The starting design is a nanobody directed at an Smr domain-containing protein from a Legionellales bacterium.

Target: MNYEYEETVGNNETFNVRKPGVTQNQMRHLKQSKNHHIIDLHGLKFTEAKLALDQAISGKFKILKIIHGKGYHSEDMKPVLKNMVFHDLSDHPKVIAFCSAKPNDGGVGATYVLLKGGS

Starting design: DVQLVESGGGLVQAGGSLRVSCAASGRIFSRYAMGWFRQAPGKEREFVAAITRRYGVPYYADSVKGRFTISRDSAKNTVYLQMNSLKPEDTAVYYCAAGRAISSFDSDDQEKVKYWGQGTQVTVSS

Residues are numbered sequentially along each chain, not by an antibody scheme. All structures and outcomes here are computed predictions, untested by experiment.

The binder's CDR2 sits against target Asp91 and Pro93, with Arg53 and Arg54 reaching nearby acidic residues and Tyr59 lying on target Lys19 and Pro20. CDR3 spans target Glu7, Glu13, Val17, Lys19 and the helix bearing Phe86 and His87. In CDR1, Arg31 touches target Tyr5.

## Round 1: Tyr55Phe/Arg100Lys

Binder Tyr55 rests on target Asp91 and hydrogen-bonds to it through its backbone. Arg100 lies against target Glu7, Phe86 and His87 and forms a salt bridge with Glu13. With Tyr55Phe/Arg100Lys applied, predicted binding is greatly reduced. No reliable pose emerges. Lysine may be a poor substitute for arginine's flat guanidinium group, though the lost tyrosine hydroxyl could also matter.

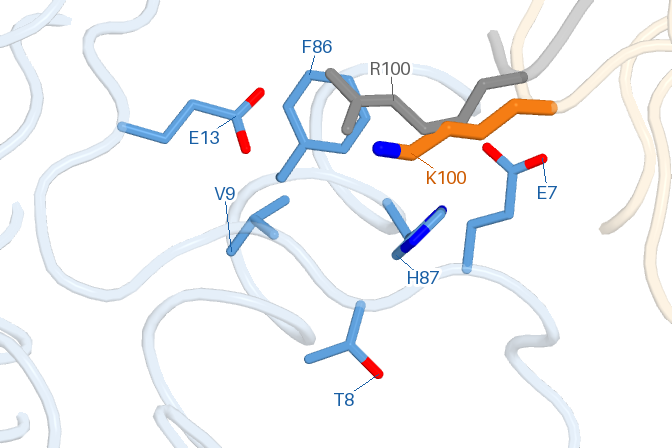
Arg100Lys near target Glu7, Glu13, Phe86 and His87, with the old side chain gray, the new one orange and target residues blue. Throughout, dashed lines are the polar contacts of just the one model drawn; only those that persist from model to model count as bonds in the text.

## Round 2: Tyr55Leu/Ala101Leu

This pair changes binder Tyr55, on target Asp91, and Ala101, on target Phe86. Compared with the best design so far, still the original, the variant shows a large loss of predicted affinity. Its placement is uncertain. Leucine may crowd position 101 or sit poorly beside the aspartate.

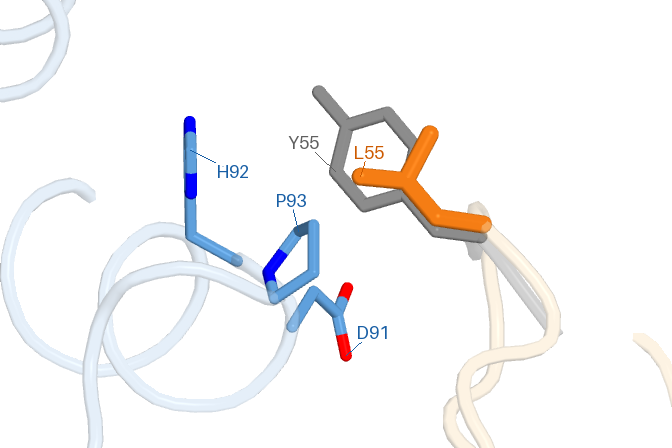
Tyr55Leu beside target Asp91, His92 and Pro93.

## Round 3: Tyr55Arg/Val57Ala

Binder Tyr55 is replaced along with Val57, which leans on target Pro93. The variant is predicted to engage the target more strongly, and both mutations are kept. Arg55 retains the backbone hydrogen bond, adds a salt bridge to target Asp91 and touches His92, while Ala57 still reaches Pro93. The charge pairing plausibly outweighs the approach to target Lys50.

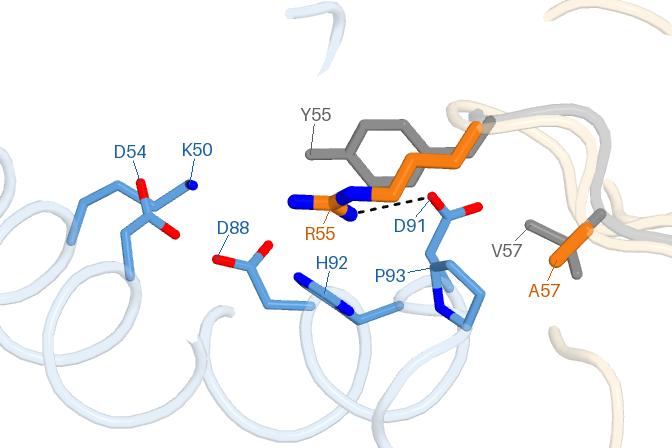
Tyr55Arg/Val57Ala near target Lys50, Asp88, Asp91, His92 and Pro93.

## Round 4: Arg54Val

Binder Arg54 now forms salt bridges with target Asp88 and Asp91 and contacts Met1, Tyr3 and His87, but lies close to the positive Lys50. Arg54Val produces tighter modelled binding and is carried forward. Valine keeps only the packing and backbone hydrogen bond at target Asp91. Relief from charge repulsion, with arginines on either side in the loop, may be worth more than the lost contacts.

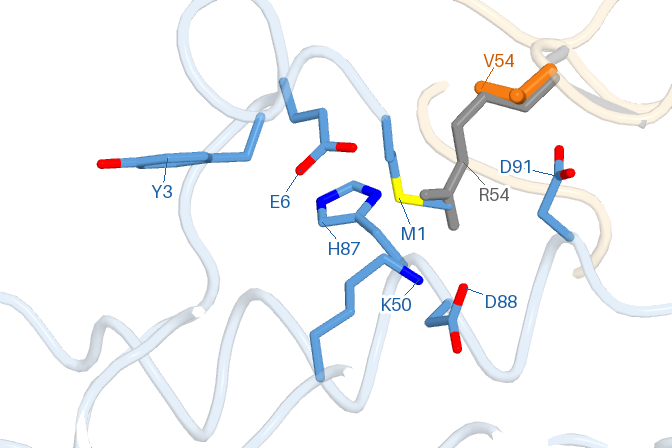
Arg54Val near target Tyr3, Lys50, His87, Asp88 and Asp91.

## Round 5: Arg100Tyr/Lys114Tyr

Binder Arg100 pairs with target Glu13, and Lys114 with target Glu7. With both turned to tyrosine, binding is expected to fall sharply. The model finds no dependable pose, probably because two positive charges have been removed from an acidic patch.

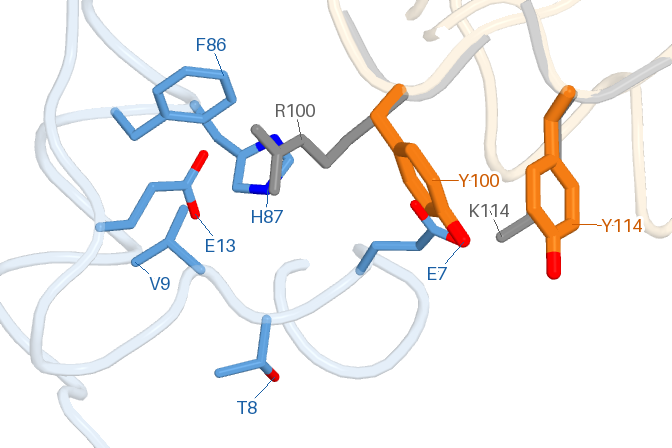
Arg100Tyr/Lys114Tyr laid onto the earlier design's pose, near target Glu7, Glu13, Phe86 and His87.

## Round 6: Ser103Tyr/Phe105Leu

Binder Ser103 touches target Val17, while Phe105 has no consistent partner. Against the best design so far, the variant gains predicted affinity, and both mutations stay. Tyr103 covers target Lys19 and Pro20 and hydrogen-bonds to the Ser90 backbone. Leu105 lies along target Arg18 to Pro20, bonding backbone to backbone with Arg18, which binder Ser104 and Asp106 also engage. Binder Ala101 and Ile102 give up contacts, but CDR3 appears better seated overall.

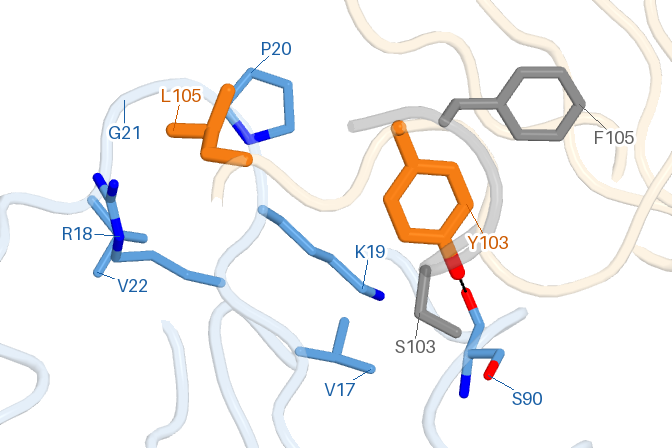
Ser103Tyr/Phe105Leu near target Val17 to Pro20 and Ser90, with the old binder laid onto the new pose.

## Round 7: Val54Arg/Tyr103Gly

Binder Val54 sits on target Asp91, and Tyr103 links target Lys19 and Pro20 to Ser90. The variant is modelled to engage the target far less strongly. The pose shifts, Gly103 only grazes target Arg18, and Arg54 pairs with Glu6 and Asp88 while again approaching Lys50. Both the missing ring and the restored repulsion probably contribute.

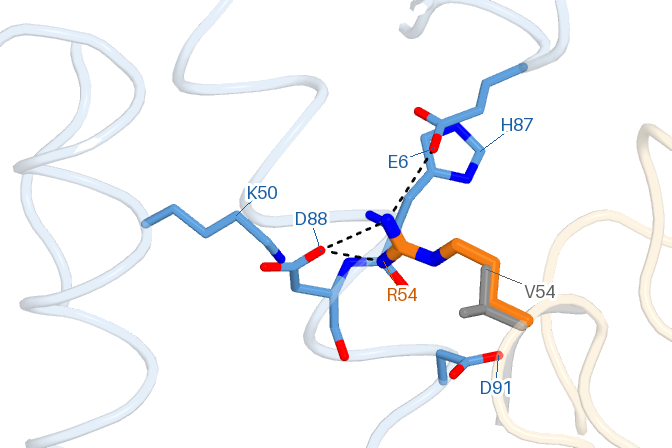
Val54Arg near target Glu6, Lys50, His87, Asp88 and Asp91.

## Round 8: Arg55Asp/Tyr103His

Binder Arg55 contacts target Asp91 and His92, and Tyr103 covers target Lys19 and Pro20. Arg55Asp/Tyr103His produces much weaker predicted binding. No trustworthy pose remains. Aspartate would likely repel target Asp91, and histidine may be too short to reach the Ser90 backbone.

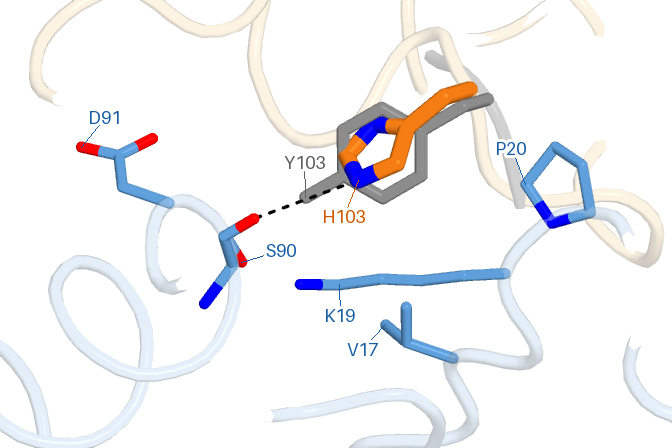
Tyr103His near target Lys19, Pro20 and Ser90.

## Round 9: Arg55His/Ser104Arg

Binder Arg55, at target Asp91 and His92, changes together with Ser104, which touches target Val17 and bonds to the Arg18 backbone. With these mutations, predicted binding is roughly maintained, and neither is adopted. His55 hydrogen-bonds to target Asp91 and rests on His92 and Pro93. Arg104 keeps the Val17 contact but not the hydrogen bond, so gains and losses may cancel.

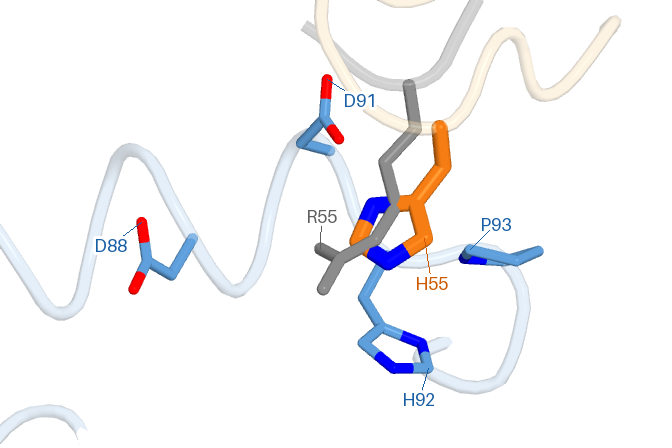
Arg55His beside target Asp91, His92 and Pro93.

## Round 10: Ala33Met/Ala57Val

Binder Ala33 makes no lasting target contact, and Ala57 touches target Pro93. Relative to the best design so far, the variant shows higher computed affinity, and both mutations are retained. The restored Val57 sits on target Pro93, and Met33 just brushes Ser90. Binder Tyr32 gains a hydrogen bond to target Glu7, and Arg53 settles against Glu6, so the benefit may be partly indirect.

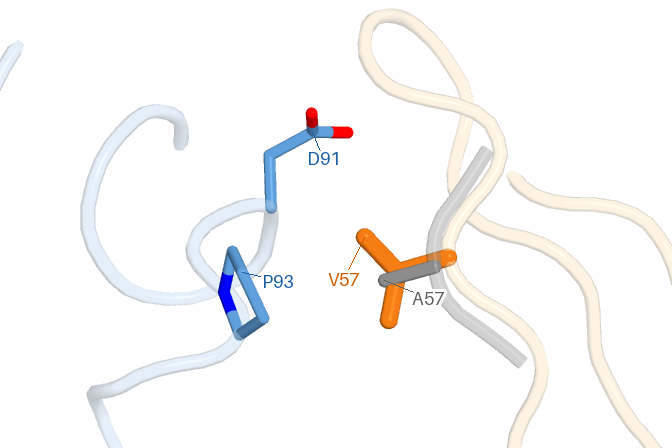
Ala57Val near target Asp91 and Pro93.

## Round 11: Tyr103Leu/Ser107Tyr

Binder Tyr103 bonds to the backbone of target Ser90, and Ser107 to that of target Asn16. The variant is predicted to hold the target less strongly. Tyr107 keeps its bond and adds packing on Asn16. Leu103 still covers target Lys19 and Pro20 but cannot bond to Ser90, and binder Tyr32 and Ser104 each lose a hydrogen bond. Hydrophobic contact alone may not suffice at 103.

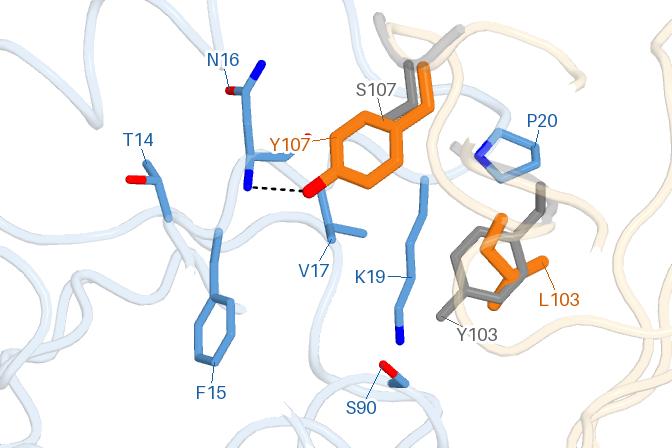
Tyr103Leu/Ser107Tyr near target Asn16, Lys19, Pro20 and Ser90.

## Round 12: Arg55Lys/Ser104Tyr

Binder Arg55 forms a salt bridge with target Asp91 and touches His92, while Ser104 bonds to the backbone of target Asn16 and Arg18. This pair produces far weaker modelled binding. Lys55 stays on Asp91 without the salt bridge or the His92 contact. Tyr104 finds no stable partner, and binder Leu105 loses its backbone bond to target Arg18, suggesting that the ring unseats the loop.

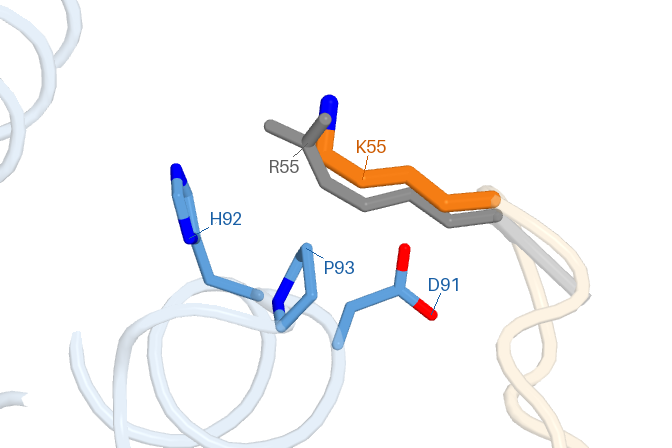
Arg55Lys beside target Asp91, His92 and Pro93.

## Round 13: Tyr59Ile/Arg100Ser

Binder Tyr59 lies on target Lys19 and Pro20 and hydrogen-bonds to the lysine. Arg100 now pairs with both target Glu7 and Glu13. With Tyr59Ile/Arg100Ser applied, expected binding is reduced. Ile59 preserves the packing but not the bond, Ser100 touches only target Phe86, and binder Arg53 lets go of target Glu6. The lost polar contacts are the likely cost.

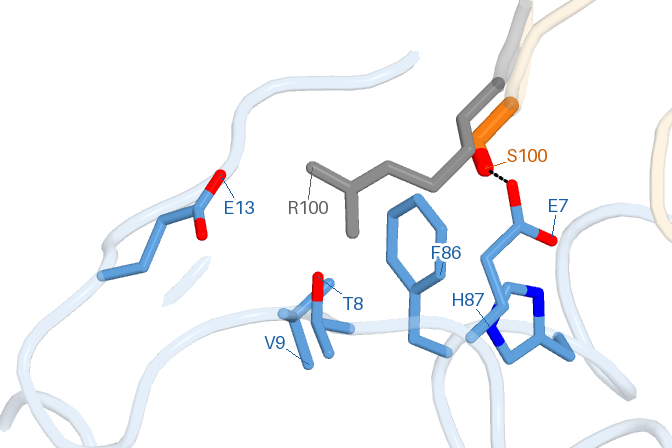
Arg100Ser near target Glu7, Glu13, Phe86 and His87.

## Round 14: Tyr103Asp/Leu105Ser

Binder Tyr103 and Leu105 together cover target Lys19 and Pro20. Compared with the best design so far, the variant shows a steep drop in predicted affinity. Asp103 merely skims target Asn16 to Arg18, and Ser105 hardly reaches Arg18. Small polar side chains apparently cannot replace the nonpolar cover, even with an acid introduced near basic residues.

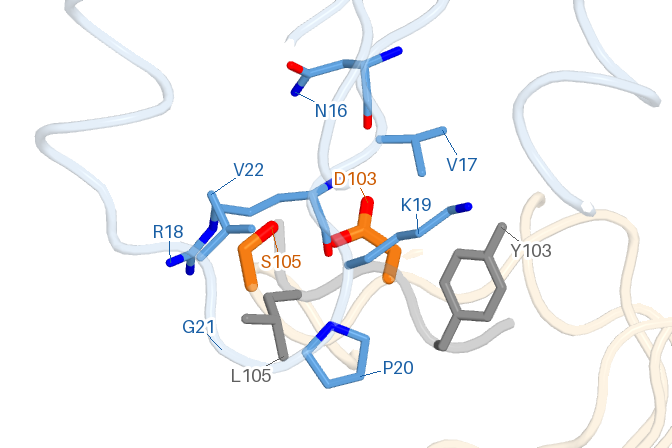
Tyr103Asp/Leu105Ser along target Asn16 to Val22.

## Round 15: Tyr103Thr/Ser104Asn

Binder Tyr103 spans target Lys19, Pro20 and Ser90, and Ser104 holds the target strand at Asn16 to Arg18. The variant is computed to engage the target less strongly. Asn104 reproduces the serine's contacts, whereas Thr103 reaches only target Pro20, making the shorter side chain at 103 the likelier cause.

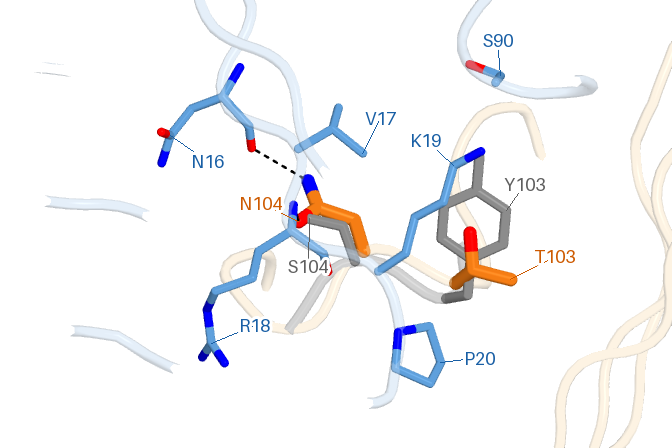
Tyr103Thr/Ser104Asn near target Asn16 to Pro20 and Ser90.

## Round 16: Arg100Glu/Tyr103Asn

Binder Arg100 bridges target Glu7 and Glu13, and Tyr103 rests on target Lys19 and Pro20. Arg100Glu/Tyr103Asn produces much weaker predicted binding. The binder has no well-defined placement. Glutamate would face two like charges, and asparagine offers little surface to replace the ring.

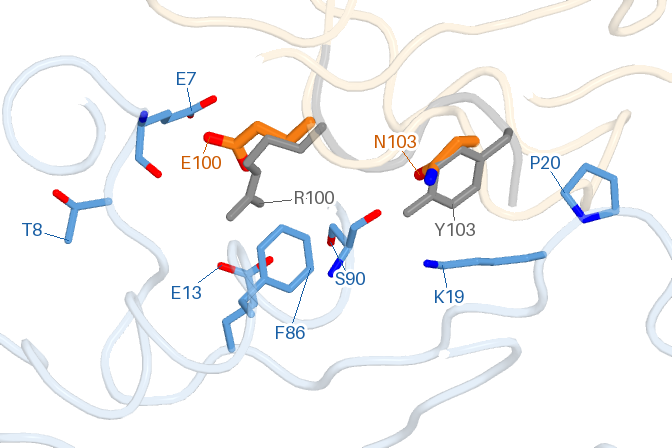
Arg100Glu/Tyr103Asn laid onto the earlier design's pose, near target Glu7, Glu13, Lys19, Pro20 and Ser90.

## Round 17: Arg31Ser

Binder Arg31 by now only grazes target Tyr5, Glu6 and Glu7. With Arg31Ser applied, modelled binding is essentially unchanged, and the mutation is not kept. Ser31 hydrogen-bonds to the backbone of target Tyr5, so this position seems not to need a charge.

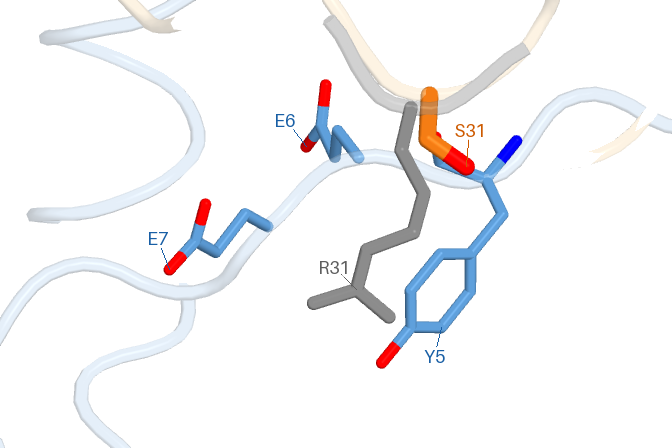
Arg31Ser beside target Tyr5, Glu6 and Glu7.

## What the target favors

The best design overall comes from round 10 and is predicted to bind far better than the start, with a confidently modelled interface. It carries Ala33Met/Arg54Val/Tyr55Arg/Ser103Tyr/Phe105Leu.

Final design: DVQLVESGGGLVQAGGSLRVSCAASGRIFSRYMMGWFRQAPGKEREFVAAITRVRGVPYYADSVKGRFTISRDSAKNTVYLQMNSLKPEDTAVYYCAAGRAIYSLDSDDQEKVKYWGQGTQVTVSS

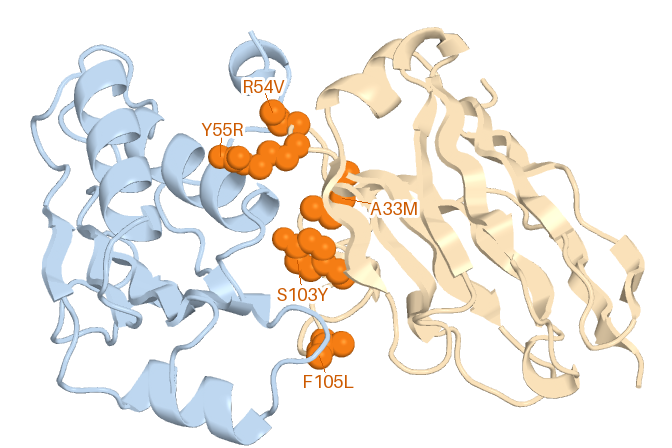
The final complex, with the target pale blue, the binder pale orange and side chains that differ from the start as orange spheres.

The predictions favor a binder that holds three patches, though most mutations came in pairs, so individual preferences are largely inferred. At target Asp91 to Pro93, they favor CDR2 backbone hydrogen bonds, valine at binder positions 54 and 57, and arginine at 55, where histidine may also serve. Arginine at 54, near target Lys50, and an acid at 55 are best avoided.

At target Glu6, Glu7 and Glu13, they favor the positive charges of binder Arg53, Arg100 and Lys114, with a hydrogen bond from Tyr32. Every variant replacing Arg100 fares worse, even the one with lysine.

Along target Asn16 to Pro20, they favor binder Tyr59, Tyr103 and Leu105 covering Lys19 and Pro20, with Tyr103 also reaching the Ser90 backbone. A small hydrogen-bonding residue suits binder position 104, and Asp106 pairs with target Arg18. Here the predictions argue against shrinking 103, making 105 small and polar, or putting a bulky ring at 104.